Swaps in an antibody Fv against a helix-turn-helix protein

Target, a helix-turn-helix type 11 domain-containing protein from Prevotellaceae (possibly a single domain of it): MELRNEIHRLNSLHRLIKMCNTGSPDELAHKLHISKRHLYNVLDDLRALGAKIDYSRSDYTFYYTNSFELHLVLII

Starting Fv: VH: EVQLVQSGAEVKKPGESLKISCKGSGYTYNAGTFGWVRQMPGKGLEWMGIIKLVNSDTRYSPSFQGQVTISADKSISTAYLQWSSLKASDTAMYYCARNSGDHPSFAFWGQGTLVTVSS VL: DIQMTQSPSSLSASVGDRVTITCRASQSIIIDLNWYQQKPGKAPKLLIYAADNLESGVPSRFSGSGSGTDFTLTISSLQPEDFATYYCQQDYVFPFTFGQGTKVEVK

In silico complex, binder last:
Amino acid sequence: MELRNEIHRLNSLHRLIKMCNTGSPDELAHKLHISKRHLYNVLDDLRALGAKIDYSRSDYTFYYTNSFELHLVLII
Amino acid sequence: EVQLVQSGAEVKKPGESLKISCKGSGYTYNAGTFGWVRQMPGKGLEWMGIIKLVNSDTRYSPSFQGQVTISADKSISTAYLQWSSLKASDTAMYYCARNSGDHPSFAFWGQGTLVTVSS
Amino acid sequence: DIQMTQSPSSLSASVGDRVTITCRASQSIIIDLNWYQQKPGKAPKLLIYAADNLESGVPSRFSGSGSGTDFTLTISSLQPEDFATYYCQQDYVFPFTFGQGTKVEVK
């Protein structure tokens, strides 16, 4: 159950970064219903999986700088 | 409010070049992703490709790779779709789209640009 | 590439009918499934995103459900303005792909 929630959150974050549509760190944490501290932990989890993530202050978005794809399996 | 305004309809001959545009406005979406969708007469919708404004990262659907060029000018919030040599089979409606500010799905759509290539 | 297959390809319905359209993905897309409505000569309009989220301004008679590979769009009580073609579309991985469309016709 807790793993399923983290998988959904990770997928949501991945989709937002992939499409360059995250907003600021505050806005992104709000969209995901988590704290900023938790957000940075999830971003680090993506980095540990091989993602290279930058933030654009002028465009208010996180974005990938490498060819990163995340494939998740729902556990029902 | 986000708006996408596309350039006007085009009537061209085979072999001619063409560049059509999609200008976005409405502020808070200075970043985000533009995409181009083709709809051939009487047919369904086909994603052609996308471009991420933050770094101009561009991805093409396989059937359009090498057939068109997608580009953008971030300073004027404009995406482009261009052909170096049009074919009669390029006759179609072309839509641009942009992802939402609240979620990553393509919520904003241009009015379409009809391209007619008569042979 | 992920293929999206809609069923049916077309249907005839009357105002007030409950309409159900299905969409099947060739592999799991989790919940990354959108529904669009398109009327002749108009751009597609986003109705549902992430399987079951109603886009702002879309009437509540529209709803979506499903996860994994099987998804459904439901119109609880068809209105005259709902006669249109409906497309599902996955945005799980690029290239994003549409279903072939379902035309909802009067009668």
């Amino acid at each position: 159950m807790e793993l399923r929630n983290e998988i959904h959150r990770l997928n949501s974050l991945h989709r937002l970064i992939k499409m360059c549509n995250t907003g600021s760190p505050d806005e992104l944490a709000h969209k995901l219903h988590i704290s900023k501290r938790h957000l940075y932990n999830v971003l680090d989890d993506l980095r540990a999986l091989g993602a290279k993530i930058d933030y654009s202050r002028s465009d208010y978005t996180f974005y990938y700088t490498n060819s990163f794809e995340l494939h998740l399996v729902l556990i029902i | 409010e986000v708006q996408l305004v596309q350039s006007g309809a085009e009537v061209k001959k085979p072999g001619e070049s063409l560049k059509i545009s999609c200008k976005g406005s409405g502020y808070t979406y200075n970043a985000g992703t533009f995409g181009w969708v083709r709809q051939m007469p009487g047919k369904g919708l086909e994603w052609m490709g996308i471009i991420k404004l933050v770094n101009s990262d561009t991805r093409y659907s396989p059937s359009f790779q090498g057939q068109v060029t997608i580009s953008a000018d971030k300073s004027i919030s404009t995406a482009y779709l261009q052909w170096s040599s049009l074919k009669a089979s390029d006759t179609a409606m072309y839509y641009c789209a942009r992802n939402s500010g609240d979620h990553p799905s393509f919520a904003f759509w241009g009015q379409g640009t009809l391209v007619t290539v008569s042979s | 590439d992920i293929q999206m297959t809609q069923s049916p390809s077309s249907l005839s319905a009357s105002v007030g009918d409950r309409v159900t359209i299905t969409c099947r993905a060739s592999q799991s897309i989790i919940i990354d499934l959108n529904w669009y409505q398109q009327k002749p000569g108009k751009a597609p309009k986003l109705l549902i995103y992430a399987a079951d989220n109603l886009e702002s301004g879309v009437p509540s008679r529209f709803s979506g459900s499903g996860s994994g590979t099987d998804f459904t769009l439901t119109i609880s009580s068809l209105q005259p303005e709902d006669f249109a073609t409906y497309y599902c579309q996955q945005d799980y991985v690029f290239p994003f792909t549409f279903g072939q469309g379902t035309k909802v016709e009067v009668k």

H: and L: mark the antibody's heavy and light chains, each numbered sequentially, and residues without a prefix belong to the target. The starting site ran along the helix bearing N11, R15, K18 and M19 into the loop at C20 and N21. The heavy chain also reached K31, D59 and Y63, and the light chain H71 and L72. All structures and binding effects here were computed, and would need experiments to confirm them.

Step 1 combined H:V54->T, H:N55->K, H:S100->K and L:D32->Y, and the model judged the result less likely to bind than the start. H:V54 and H:N55 had rested against Y63, and the backbone of H:S100 had hydrogen-bonded to N21. L:D32 had a hydrogen bond to N11 and a salt bridge with R15, which tyrosine cannot form. The variant had no reliable pose, so the cause stayed open.

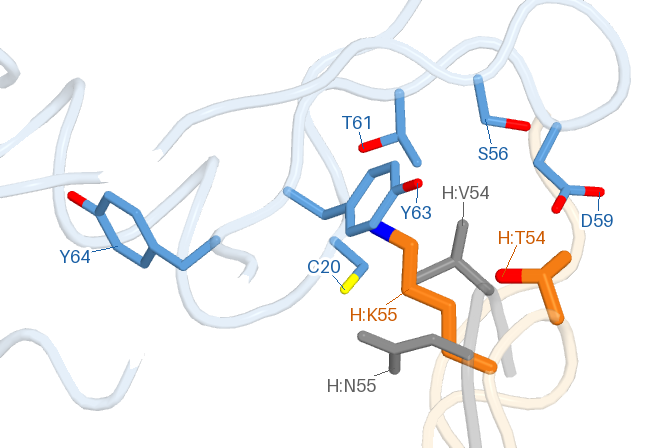
H:V54->T and H:N55->K overlaid on the earlier pose near C20, D59 and Y63, with old side chains gray, new ones orange and target residues blue. In every panel, a dashed line is a polar contact in that particular model; the discussion ignores those that don't recur across predictions.

Step 2 made H:P104->S, L:I30->L, L:D32->K and L:F96->W. Binding became less likely, by the model. H:P104 had lain against R15, L16 and M19, L:I30 against N11 and L72, and L:F96 against M19. Lysine in place of L:D32 could have repelled R15, but the complex was too uncertain to show it.

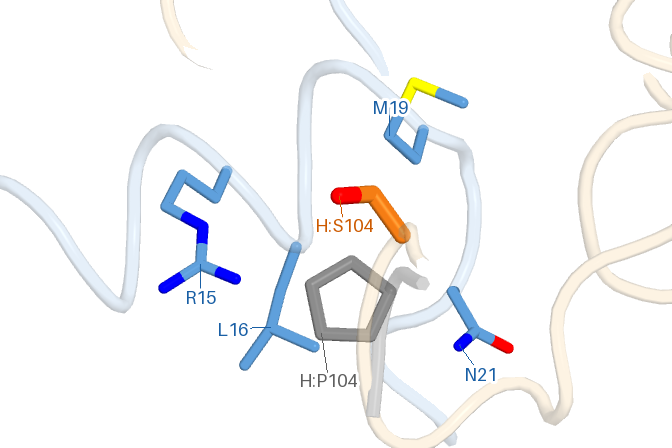
H:P104->S overlaid on the earlier pose, with R15, L16, M19 and N21.

Step 3, with H:A31->K, H:K52->W, H:N99->H and H:P104->Y, was also predicted less likely to bind. H:A31 had touched D59 and T61, while H:K52 and H:N99 had hydrogen-bonded to the backbone of K18 and M19, respectively. Every replacement was larger, so crowding was plausible, though no dependable pose emerged.

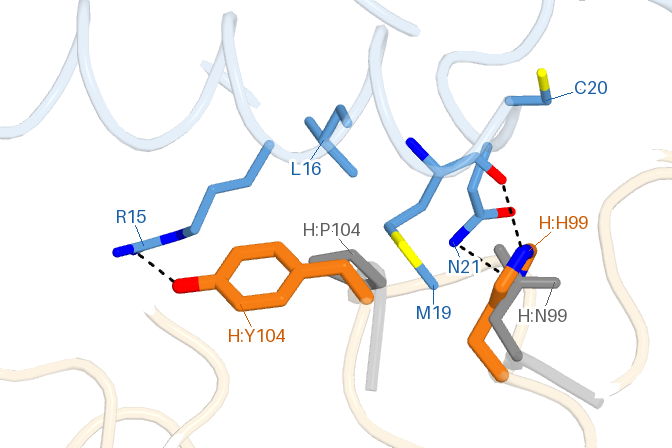
H:P104->Y and H:N99->H beside R15, L16, M19, C20 and N21.

Step 4 was the single swap H:T33->S in CDR-H1, which left the modelled chance of binding about the same. Serine kept the hydrogen bond to the M19 backbone but, lacking threonine's methyl group, lost the packing. Nearby, H:Y29 picked up a hydrogen bond to E27. The swap was not kept.

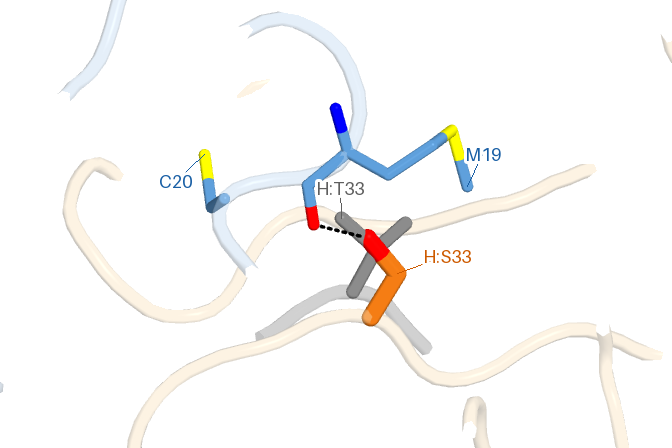
H:T33->S next to M19 and C20.

Step 5 brought together H:G32->S, H:K52->R, H:S100->L and L:V93->P, and the model rated it less likely to bind. H:G32 and H:S100 had used their backbones to bond with C20 and N21, and L:V93 had leaned on H71. The swaps may have disturbed the loop shapes, but the model could not place the variant with confidence. The start remained the running best.

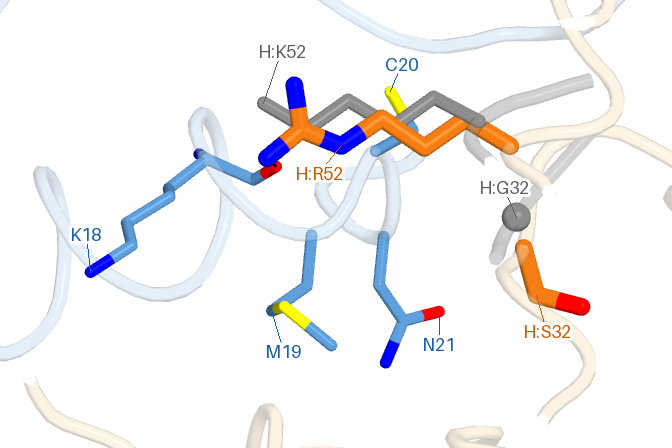
H:K52->R and H:G32->S alongside K18, M19, C20 and N21.

Step 6 tried L:I31->D in CDR-L1. By the model, this design was far more likely to bind, and it became the running best. The isoleucine had made no lasting contact, whereas aspartate hydrogen-bonded to the target's H8 and packed against it. A carboxylate is a good partner for a histidine ring, and the swap probably extended the hold on the helix by a turn beyond N11.

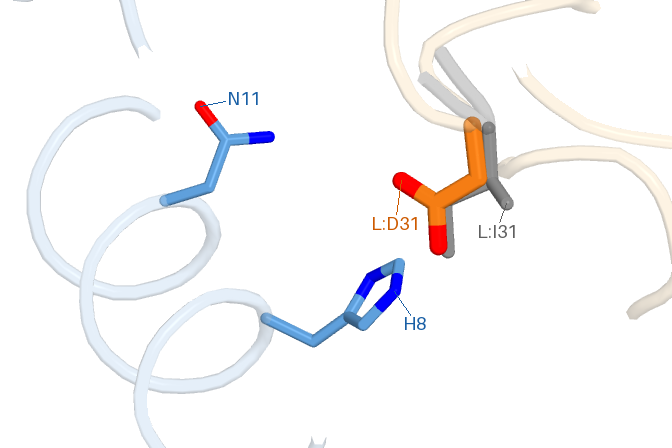
L:I31->D with H8 and N11.

Step 7 applied H:Y29->H, H:S100->N, H:F106->L and L:F96->Y, giving a design far less likely to bind in the model. Histidine preserved the tyrosine's contacts with E27 and Y60. However, H:L106 lost touch with M19, L:Y96 only grazed it, and H:N100 no longer bonded to N21. The hydrogen bonds from H:K52 and H:N99 to the target backbone went too. The grip around M19 seemed to have loosened, though no single swap could be blamed.

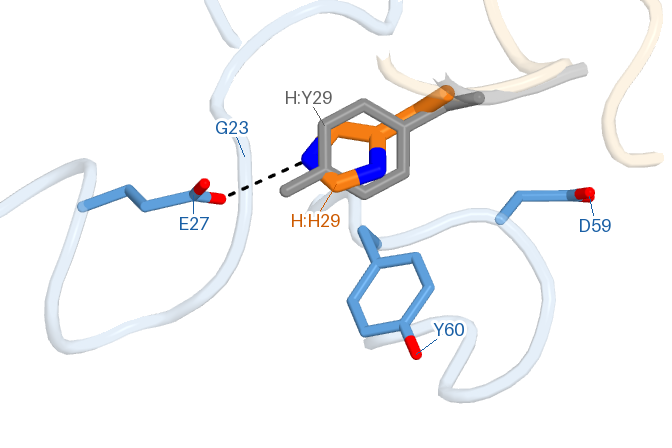
H:Y29->H near G23, E27, D59 and Y60.

Step 8 tested H:Y29->N alone, and predicted binding hardly moved. The shorter asparagine gave up the bond to E27 and the packing on Y60, merely brushing D59 and Y60. The tyrosine's contacts thus appeared dispensable. The running best was unchanged.

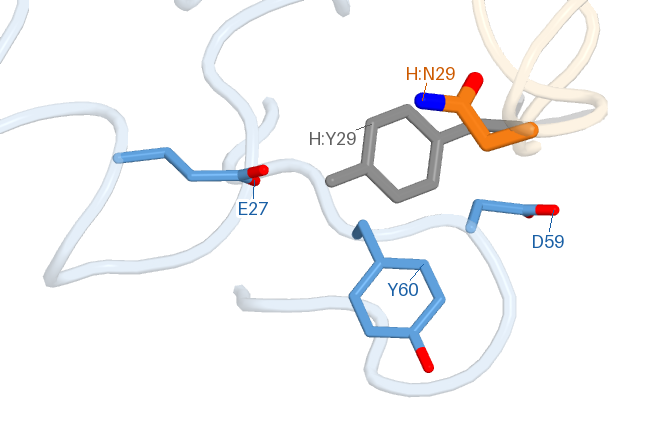
H:Y29->N with E27, D59 and Y60.

In step 9, L:D32->L made the Fv less likely to bind, by the model. Leucine still lay against R15, but both the salt bridge and the hydrogen bond to N11 were gone. This suggested that the position needed aspartate's charge and polarity, and that filling the space was not enough.

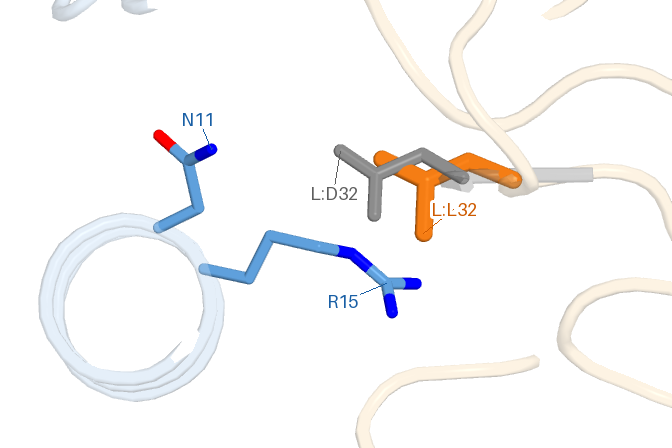
L:D32->L beside N11 and R15.

Step 10 isolated L:F96->Y in CDR-L3, and the computed likelihood of binding fell. Both rings packed against M19, so the contacts did not explain the drop. The added hydroxyl may have been poorly accommodated beside the nonpolar methionine.

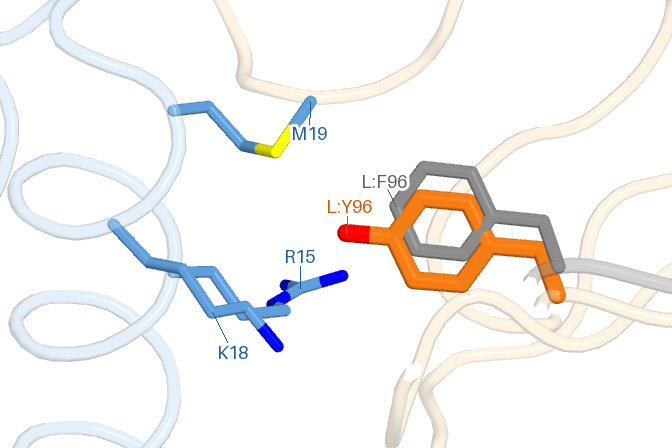
L:F96->Y among R15, K18 and M19.

Step 11 joined H:T33->Y, H:K52->P and H:N99->P. The model found it far less likely to bind. H:Y33 still touched M19 and H:P52 touched C20, but all the swapped positions lost their hydrogen bonds to the target backbone. H:F106 also came away from M19, and L:Y92 lost its backbone bond to K18. Either the missing bonds or the tyrosine's bulk could have been responsible.

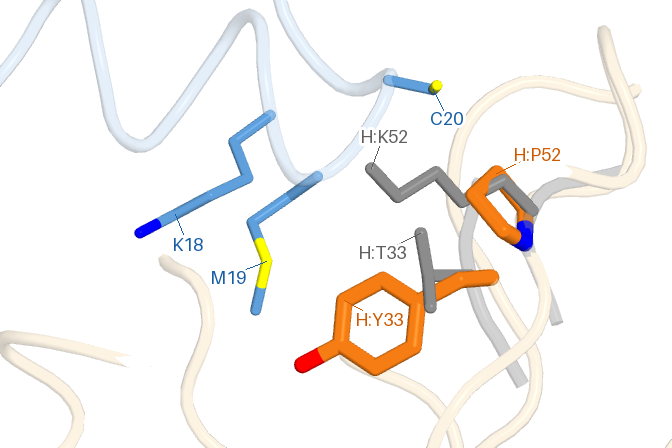
H:K52->P and H:T33->Y by K18, M19 and C20.

Step 12 paired H:Y29->N with L:N34->D, L:A50->Q and L:E55->Q. The result was more likely to bind, by the model, and took over as the running best. None of these light-chain positions had held the target before. Now L:D34 formed a salt bridge with R15, and the longer L:Q50 reached S12 with a hydrogen bond. L:Q55 stayed out of contact and H:N29 made only faint ones. Since H:Y29->N had been neutral alone, the gain probably came from the light chain.

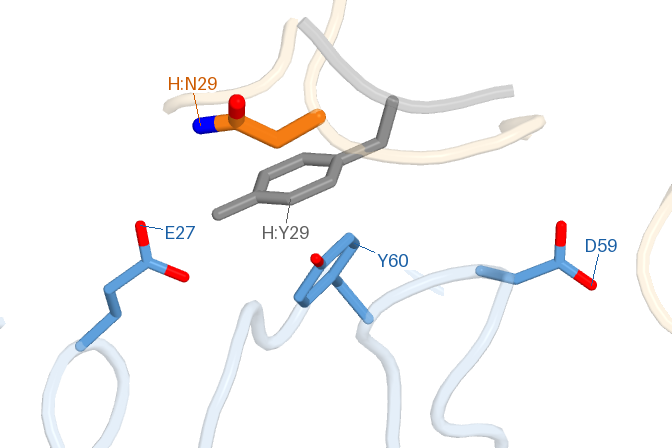
H:Y29->N near E27, D59 and Y60.

Step 13 took H:K52->P by itself, and the design was about as likely to bind as before, according to the model. Proline stayed against C20 without the bond to the K18 backbone, while H:N29 gained a hydrogen bond to E27. The lysine's bond therefore looked optional, and its loss alone was unlikely to account for step 11. The running best kept lysine.

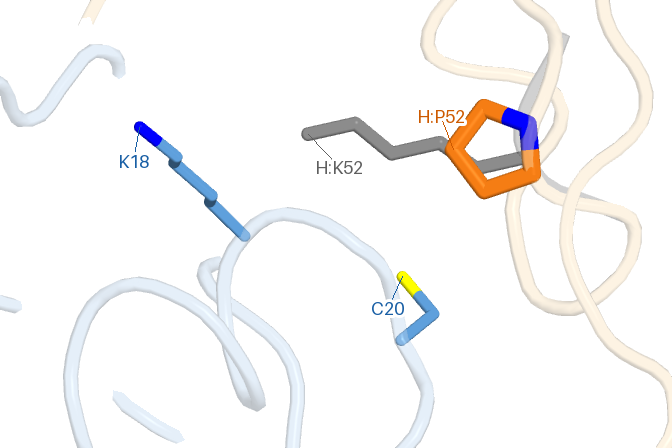
H:K52->P with K18 and C20.

Step 14 changed CDR-H3 through H:N99->P, H:G101->K and H:D102->E. The model made this variant more likely to bind, and it became the running best. H:K101 kept the backbone bond to K31, and H:E102 was as marginal as the aspartate. H:P99 and H:T33 both lost their bonds to the M19 backbone, and H:F106 left M19. The contacts did not explain the gain, although proline may have stiffened the loop in a useful shape. The result also pointed to H:T33->Y as a suspect in step 11.

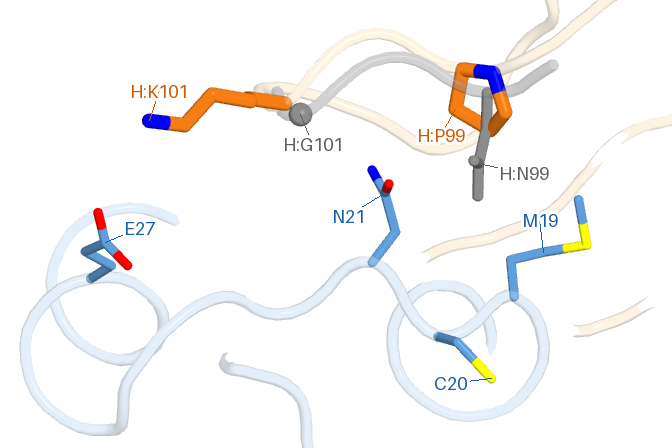
H:G101->K and H:N99->P near M19, C20, N21 and E27.

Step 15 comprised H:K52->L, H:E102->D, L:I30->L and L:V93->L, with little change in the predicted chance of binding. H:L52 kept the C20 packing without the bond to K18, and H:D102 stayed peripheral. L:L30 traded H8 for L72 and L74, and L:L93 still met H71. L:F94 gained packing on K18 as L:D91 lost its backbone bond there. The changes may have offset one another, and none was kept.

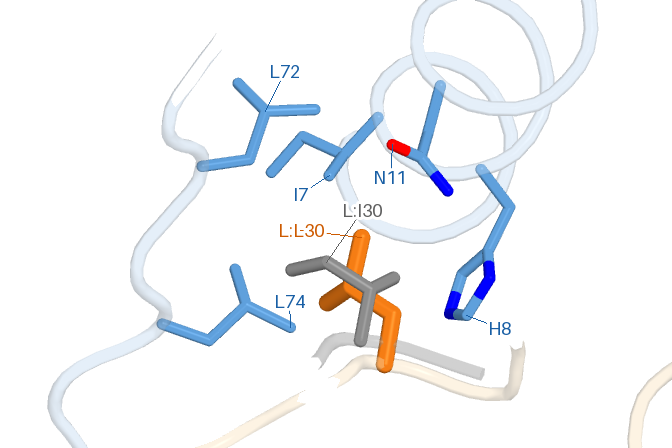
L:I30->L among I7, H8, N11, L72 and L74.

The best design overall came from step 14 and carried H:Y29->N, H:N99->P, H:G101->K, H:D102->E, L:I31->D, L:N34->D, L:A50->Q and L:E55->Q. By the model it was far more likely to bind than the start, with a confidently predicted interface.

Final Fv: VH: EVQLVQSGAEVKKPGESLKISCKGSGYTNNAGTFGWVRQMPGKGLEWMGIIKLVNSDTRYSPSFQGQVTISADKSISTAYLQWSSLKASDTAMYYCARPSKEHPSFAFWGQGTLVTVSS VL: DIQMTQSPSSLSASVGDRVTITCRASQSIIDDLDWYQQKPGKAPKLLIYQADNLQSGVPSRFSGSGSGTDFTLTISSLQPEDFATYYCQQDYVFPFTFGQGTKVEVK

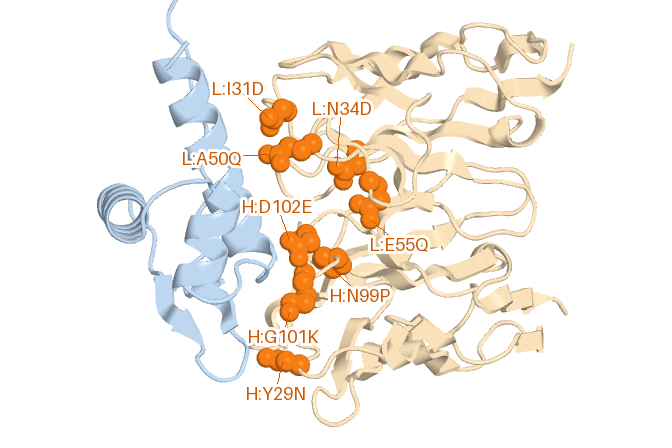
The whole final complex, with the target pale blue, the binder pale orange and side chains that differ from the start as orange spheres.

The predictions favored acidic and polar light-chain residues along the target's helix. Aspartate at L:31, facing H8, had the clearest support. R15 formed salt bridges with L:D32, L:D34 and L:D91, while L:Q50 bonded to S12 and R15, though L:D34 and L:Q50 were only tested together with other swaps. M19 suited a largely nonpolar surround of H:T33, H:I50, H:P104, L:F94 and L:F96. Backbone bonds from CDR-H3 to N21 and K31, and from CDR-L3 to K18, completed the core, with H:K74 pairing with D59 at the edge. H:29 and H:52 tolerated quite different side chains. The predictions argued against removing the carboxylate at L:32 or adding a hydroxyl at L:96 and, less certainly, against bulky rings at H:33 or H:104.